# Designing a nanobody against a GIY-YIG domain protein

Target, a GIY-YIG domain-containing protein from Pseudomonadaceae: MTGEVGFCDWRPWSERTELAGKNLPGVYVIARSKKKPDNYRINNDFIIYIGETTGQTLADRLRQFNTSAFSERPGHSGGNTFRLILLETTPLEHIWVSACPVDMGQPYTTAYIKHLERKLLWEYVCTWGRYPDCNRS

Starting binder, a nanobody (VHH): QWQLVESGGGLVQAGGSLRLSCTASGFALSLNLVGWYRQTAGNEREWVAFIFEDGSTGYADSVKGRFTISRDNAKNTVYLQMNSLKPEDTAVYYCATPRFGVVVTLSWGQGTPVTVSS

Predicted complex (target, then binder):
Amino acid sequence: MTGEVGFCDWRPWSERTELAGKNLPGVYVIARSKKKPDNYRINNDFIIYIGETTGQTLADRLRQFNTSAFSERPGHSGGNTFRLILLETTPLEHIWVSACPVDMGQPYTTAYIKHLERKLLWEYVCTWGRYPDCNRS
Amino acid sequence: QWQLVESGGGLVQAGGSLRLSCTASGFALSLNLVGWYRQTAGNEREWVAFIFEDGSTGYADSVKGRFTISRDNAKNTVYLQMNSLKPEDTAVYYCATPRFGVVVTLSWGQGTPVTVSS
Repeated sequence: MTGEVGFCDWRPWSERTELAGKNLPGVYVIARSKKKPDNYRINNDFIIYIGETTGQTLADRLRQFNTSAFSERPGHSGGNTFRLILLETTPLEHIWVSACPVDMGQPYTTAYIKHLERKLLWEYVCTWGRYPDCNRS
Repeated sequence: QWQLVESGGGLVQAGGSLRLSCTASGFALSLNLVGWYRQTAGNEREWVAFIFEDGSTGYADSVKGRFTISRDNAKNTVYLQMNSLKPEDTAVYYCATPRFGVVVTLSWGQGTPVTVSS
């Protein structure tokens, strides 16, 4: 049983500003679960968003998700989708984040981040027959 | 434990060919992006080519059509076939692959020097 290599252990959403490598670009995954998710890959159904940033930091992009998810300010499509379909039924303490910061120099940083996001989305779709809930918009 | 070793460099006349090898020990290259970079004295490393685990490739404009990257998973090796070499290709050539820590970075080999004489 293996977790996804390069991703940190799941952190509560409230700790998103304390992620190692937050000032770098990368890939991030957001989950909804009553309990801390056990293993990233085993329990992929709790994953509600797979996202990336190549031009901004992970911290900036997670802040944008938060603003869109919990206020009426659009700016992050995944956050907007969360607000519209999940907010009413999802307490903040059920939201978890894991990130994979990347620093390979260009063009490798961008190429790897785009590749990894597509790989994770493909694997999710192969497992569950659908996109994560917040990747639909 | 984990090592990348480049080989196949040397002295060659302009218009000639060389094949560089990048062999991994301690881990499987088949699961990772592998790239080639090169560096001349006093300059930053320059990207040359990459190959993803699915076989898709990319090349710098300066080498496109002359260099070919390929992978032999049975030998845990990635190759850079360099044809129509020019004096401008003179450099130390490095292979690199992701290093998975708190931040995903590149892990580098020791380099193999290539000299193209006119």

The target site combines a helical face (P107, Y108, A111, Y112, H115, K119), the strand and loop from C100 to Q106, and loop residues including V5, G6 and L24. The binder's framework and CDR2 meet the helix, while its CDR3 pairs with the backbone of target P101 and D103. Numbering runs sequentially along each chain and follows no antibody scheme.

All structures and binding outcomes here are computed predictions, with no measurements behind them. Each candidate is built on the current lead and compared with it, beginning with the starting binder.

## 1. G35Y+L106W

Problem: Binder G35 in CDR1 only grazes target Y108, while L106 in CDR3 rests against target M104 and Y108. What happens when both become aromatic?

Solution: Computed binding drops sharply, and the starting binder remains the lead. No reliable pose emerges. Crowding around target Y108 is plausible, but either substitution could be responsible.

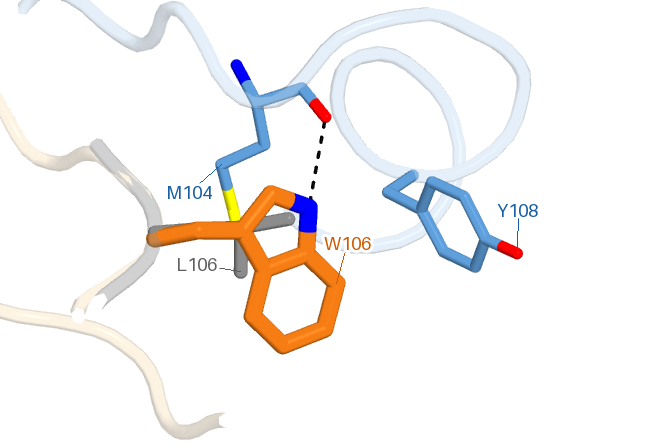
Binder L106W beside target M104 and Y108, with the old side chain gray, the new one orange and target residues blue. Only one of the repeated predictions is pictured each time, with dashes for its possible hydrogen bonds; the text follows the consensus of the predictions, so the two can differ.

## 2. F52L+V103I

Problem: Binder F52 in CDR2 touches target A111 and H115, and V103 in CDR3 lies against target L24, P101, V102 and D103. How does this pair of hydrophobic swaps fare?

Solution: The candidate underperforms in silico and is set aside. Its placement on the target is uncertain, so contacts cannot separate the loss of a ring from the added bulk in CDR3.

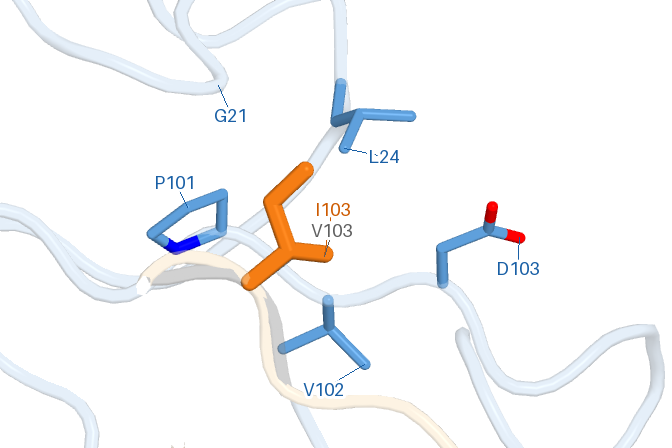
Binder V103I with target G21, L24 and P101 to D103.

## 3. F52L

Problem: What does leucine alone do in place of binder F52, whose ring meets target A111 and H115?

Solution: It is predicted to weaken binding, so the lead stands. There is no dependable structure to inspect, but leucine may cover this part of the helix less well than a flat ring.

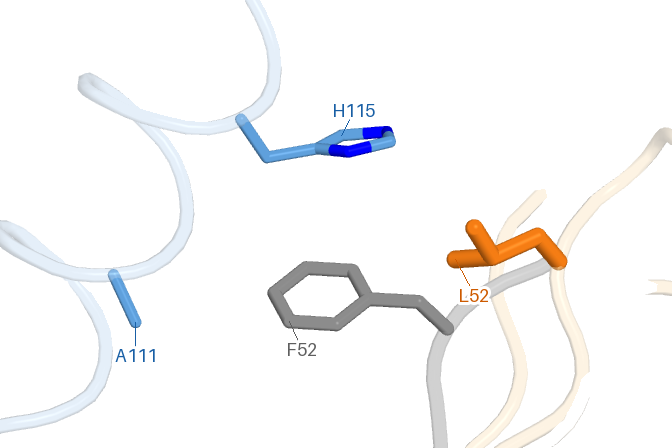
Binder F52L beside target A111 and H115.

## 4. L29F+E53D

Problem: Binder L29 in CDR1 has no consistent target contact, whereas E53 in CDR2 leans on target H115 and hydrogen-bonds to it. What follows from enlarging the first and shortening the second?

Solution: Computed binding goes up greatly, and both substitutions enter the new lead. Binder D53 keeps the hydrogen bond and adds a salt bridge to target K119, although binder V104 loses contact with target V102. The shorter acid probably places its charge better between the histidine and lysine. Binder F29 still makes no lasting contact, but an indirect contribution cannot be excluded.

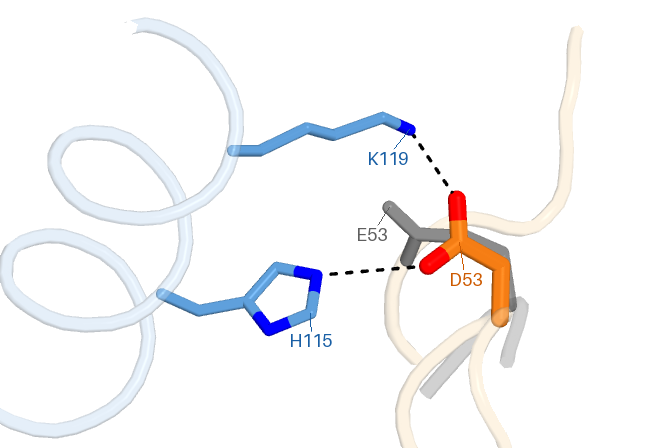
Binder E53D with target H115 and K119.

## 5. F52M

Problem: In the current lead, binder F52 spans target A111, Y112 and H115. How does flexible methionine compare?

Solution: The candidate is predicted to bind far worse and is dropped. M52 reaches only target H115. Binder V104 regains target V102, but binder W47 leaves target P107, and the backbones of binder W36 and A49 lose their hydrogen bonds to target Y108. The ring may therefore help seat the neighbouring framework on the helix.

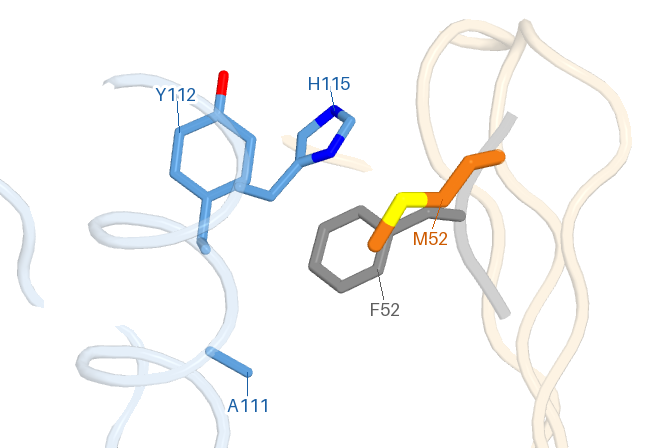
Binder F52M facing target A111, Y112 and H115.

## 6. F50P

Problem: Binder F50 in CDR2 sits against target Y108 and A111. What is the effect of proline here?

Solution: F50P is predicted to impair binding severely, leaving the lead unchanged. The complex cannot be modelled with confidence. Proline removes both the aromatic surface and a backbone hydrogen-bond donor, so it may disturb the binder's fold as well as its packing.

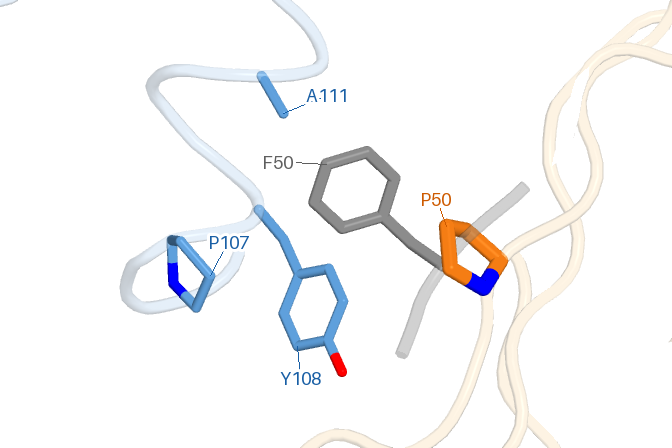
Binder F50P near target P107, Y108 and A111.

## 7. L33Y

Problem: Binder L33 in CDR1 nestles among target M104, Y108 and Y112. How does tyrosine fare there?

Solution: It underperforms by a wide margin in silico and is not kept. No trustworthy pose shows why. The ring's size or its hydroxyl could be at fault, since burying a polar group without a partner is costly.

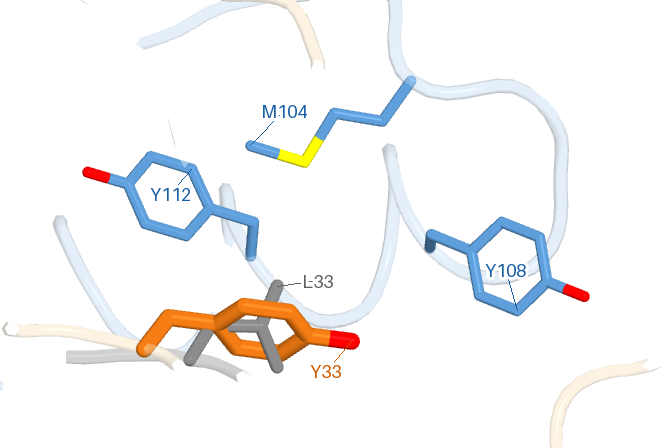
Binder L33Y among target M104, Y108 and Y112.

## 8. P98I

Problem: Binder P98 in CDR3 contacts target M104 and Y112. What changes with isoleucine?

Solution: Computed binding falls steeply, and the current lead stays. The new contacts are uncertain. Isoleucine is also nonpolar, which suggests that proline's compact shape or its restraint on the loop matters here.

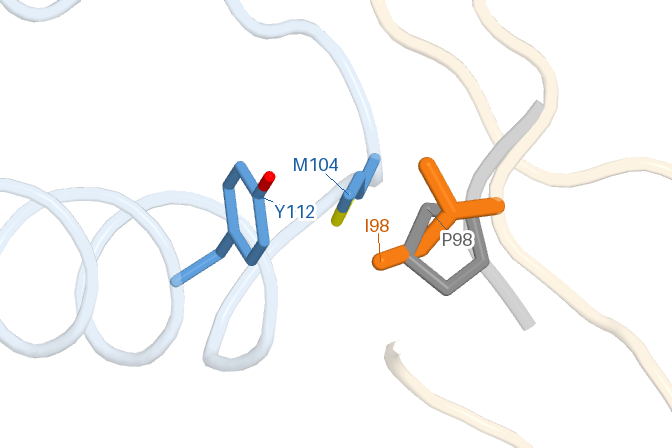
Binder P98I beside target M104 and Y112.

## 9. D53E+V104L

Problem: Binder D53 hydrogen-bonds to target H115 and forms a salt bridge with K119. Binder V104 in CDR3 touches target G6 and Y112, pairing backbone to backbone with P101 and D103. What if both side chains grow by one carbon?

Solution: The pair is predicted to weaken binding greatly and is discarded. No clear binding arrangement emerges. Glutamate might misplace the charge, or leucine might push the paired backbones apart, but neither effect is isolated.

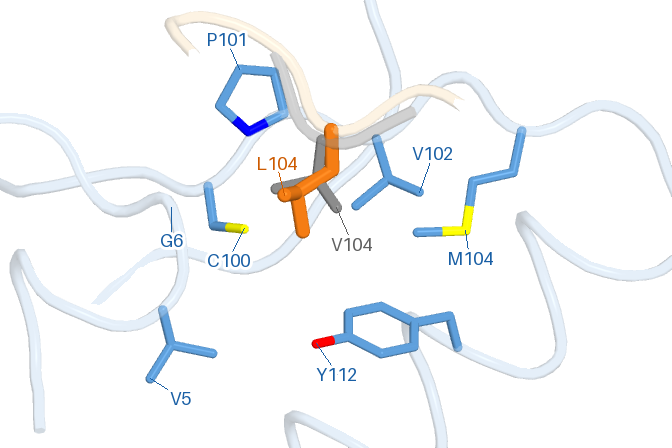
Binder V104L with target residues including G6, P101, M104 and Y112.

## 10. F52L

Problem: With D53 now beside it, binder F52 covers target A111, Y112 and H115. How does leucine behave in this setting?

Solution: This candidate is predicted to bind much worse than the current lead, which keeps F52. L52 touches only target H115. Binder V104 picks up target V102, but binder P98 and T105 lose their packing against target Y112 and D103, respectively. Like methionine, leucine seems unable to span the helical face.

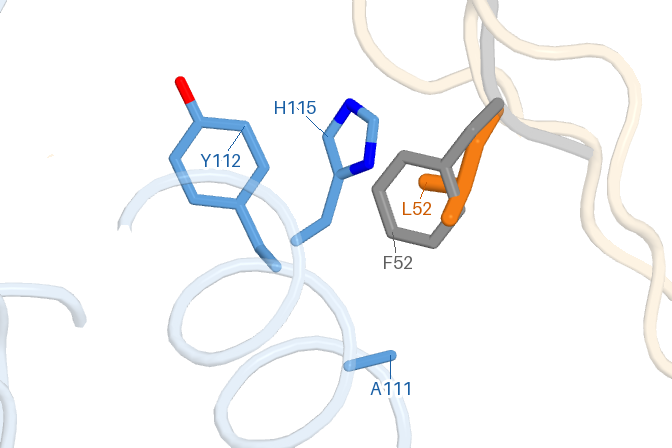
Binder F52L facing target A111, Y112 and H115.

## 11. L33F

Problem: Binder L33 meets target M104, Y108 and Y112. What does phenylalanine do in its place?

Solution: L33F outperforms the current lead in silico and is carried forward. F33 lies against target Y108 and Y112 but no longer M104, and likely benefits from packing between aromatic rings. Since a ring is accommodated, the hydroxyl becomes the likelier explanation for the L33Y result.

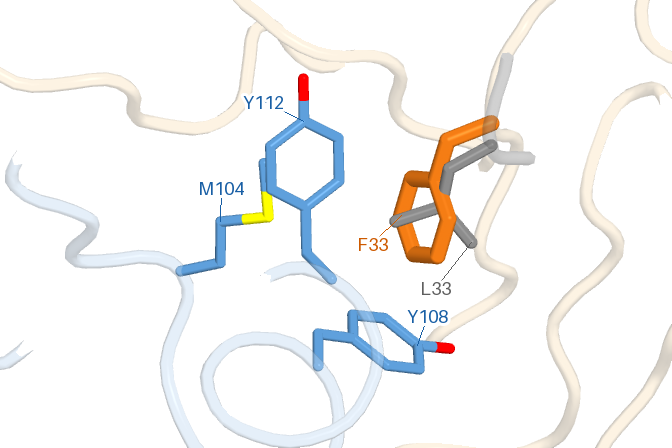
Binder L33F among target M104, Y108 and Y112.

## 12. F100K

Problem: Binder F100 in CDR3 rests on target V5, next in sequence to the acidic E4. What does a positively charged lysine bring?

Solution: Computed binding goes down, so F100 stays. K100 merely brushes target G3 and E4. Binder F33 gains target M104 as binder P98 loses it, and binder V104 parts from target G6. Lysine appears to give up a hydrophobic contact without earning a salt bridge.

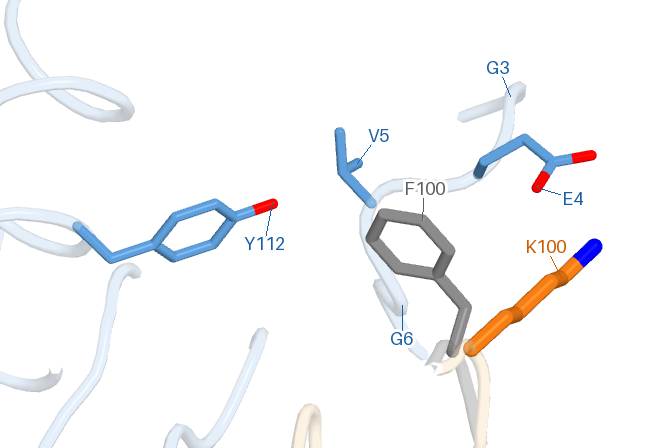
Binder F100K near target G3 to G6 and Y112.

## 13. T105L

Problem: Binder T105 in CDR3 makes only glancing contact with target D103 and M104. How does the larger, nonpolar leucine compare?

Solution: The substitution is predicted to impair binding and is not adopted. L105 settles against target D103, binder N32 hydrogen-bonds to target Y112, and binder F33 reaches target M104. However, binder P98, V103 and V104 lose their packing against target M104, D103 and G6, respectively. The gains may not repay a poorer fit along CDR3.

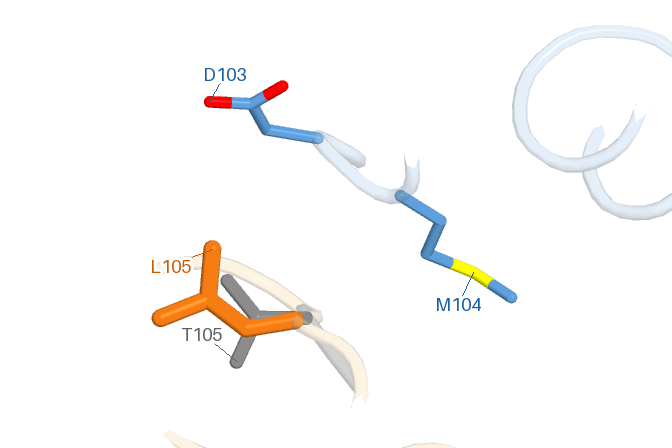
Binder T105L beside target D103 and M104.

## 14. F100W+L106I

Problem: Binder F100 touches target V5, and binder L106 touches target M104 and Y108. What comes of a larger ring at the first position and different branching at the second?

Solution: In silico, the candidate underperforms badly, and the lead holds. Without a credible pose, contacts offer no explanation. Both positions remain hydrophobic, so a shape mismatch at either is possible.

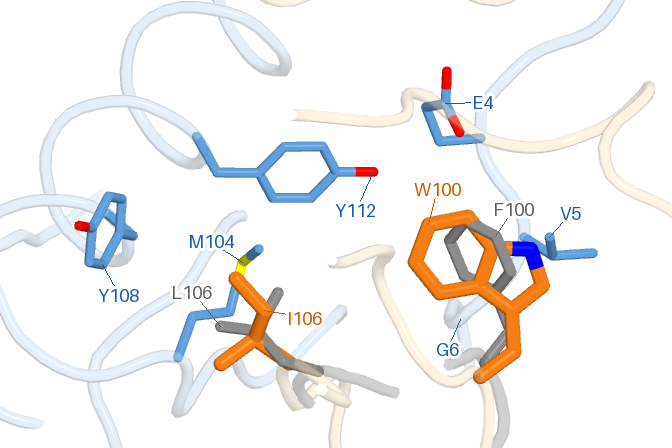
Binder F100W+L106I with target E4 to G6, M104, Y108 and Y112.

## 15. F52V+D54G

Problem: In CDR2, binder F52 lies across target A111, Y112 and H115, while binder D54 just skims H115. What happens when both shrink?

Solution: Far weaker binding is predicted, and neither substitution is retained. The binder's position is unresolved. Losing the ring fits the other results at position 52, though glycine could also loosen the loop.

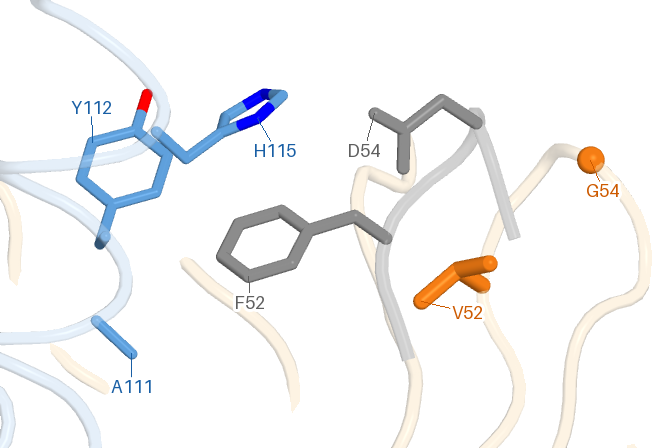
Binder F52V+D54G near target A111, Y112 and H115.

## The final design

The best design is candidate 11, which carries L29F+L33F+E53D and is predicted to bind far better than the starting binder, with a confidently modelled interface.

Final sequence: QWQLVESGGGLVQAGGSLRLSCTASGFAFSLNFVGWYRQTAGNEREWVAFIFDDGSTGYADSVKGRFTISRDNAKNTVYLQMNSLKPEDTAVYYCATPRFGVVVTLSWGQGTPVTVSS

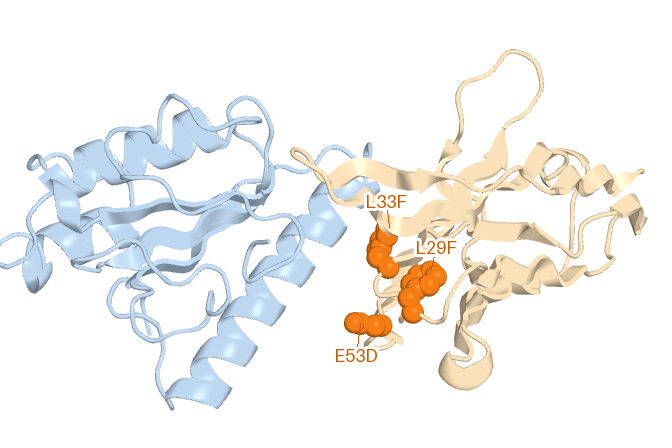
The whole final complex, with the target pale blue, the binder pale orange and the side chains changed by L29F+L33F+E53D as orange spheres.

## What this target wants

The predictions favor aromatic cover for the target helix. Binder F33, Y37, W47 and F50 gather around target Y108, while binder F52 spans target A111, Y112 and H115. Phenylalanine is the best residue tried at both 33 and 52. Near target H115 and K119, a short acid at binder position 53 appears well suited, although its gain is seen only together with L29F.

In CDR3, the predictions favor keeping binder P98 and L106 against target M104, binder F100 on target V5, and valines at binder 103 and 104, the latter pairing with the backbone of target P101 and D103.

They argue against giving the binder a hydroxyl on the ring at 33, proline at 50, a nonaromatic residue at 52, isoleucine at 98, lysine at 100 or leucine at 105. The substitutions at 35, 54, 103, 104 and 106, along with F100W, underperform in silico but are tested only in pairs, so their individual effects remain open.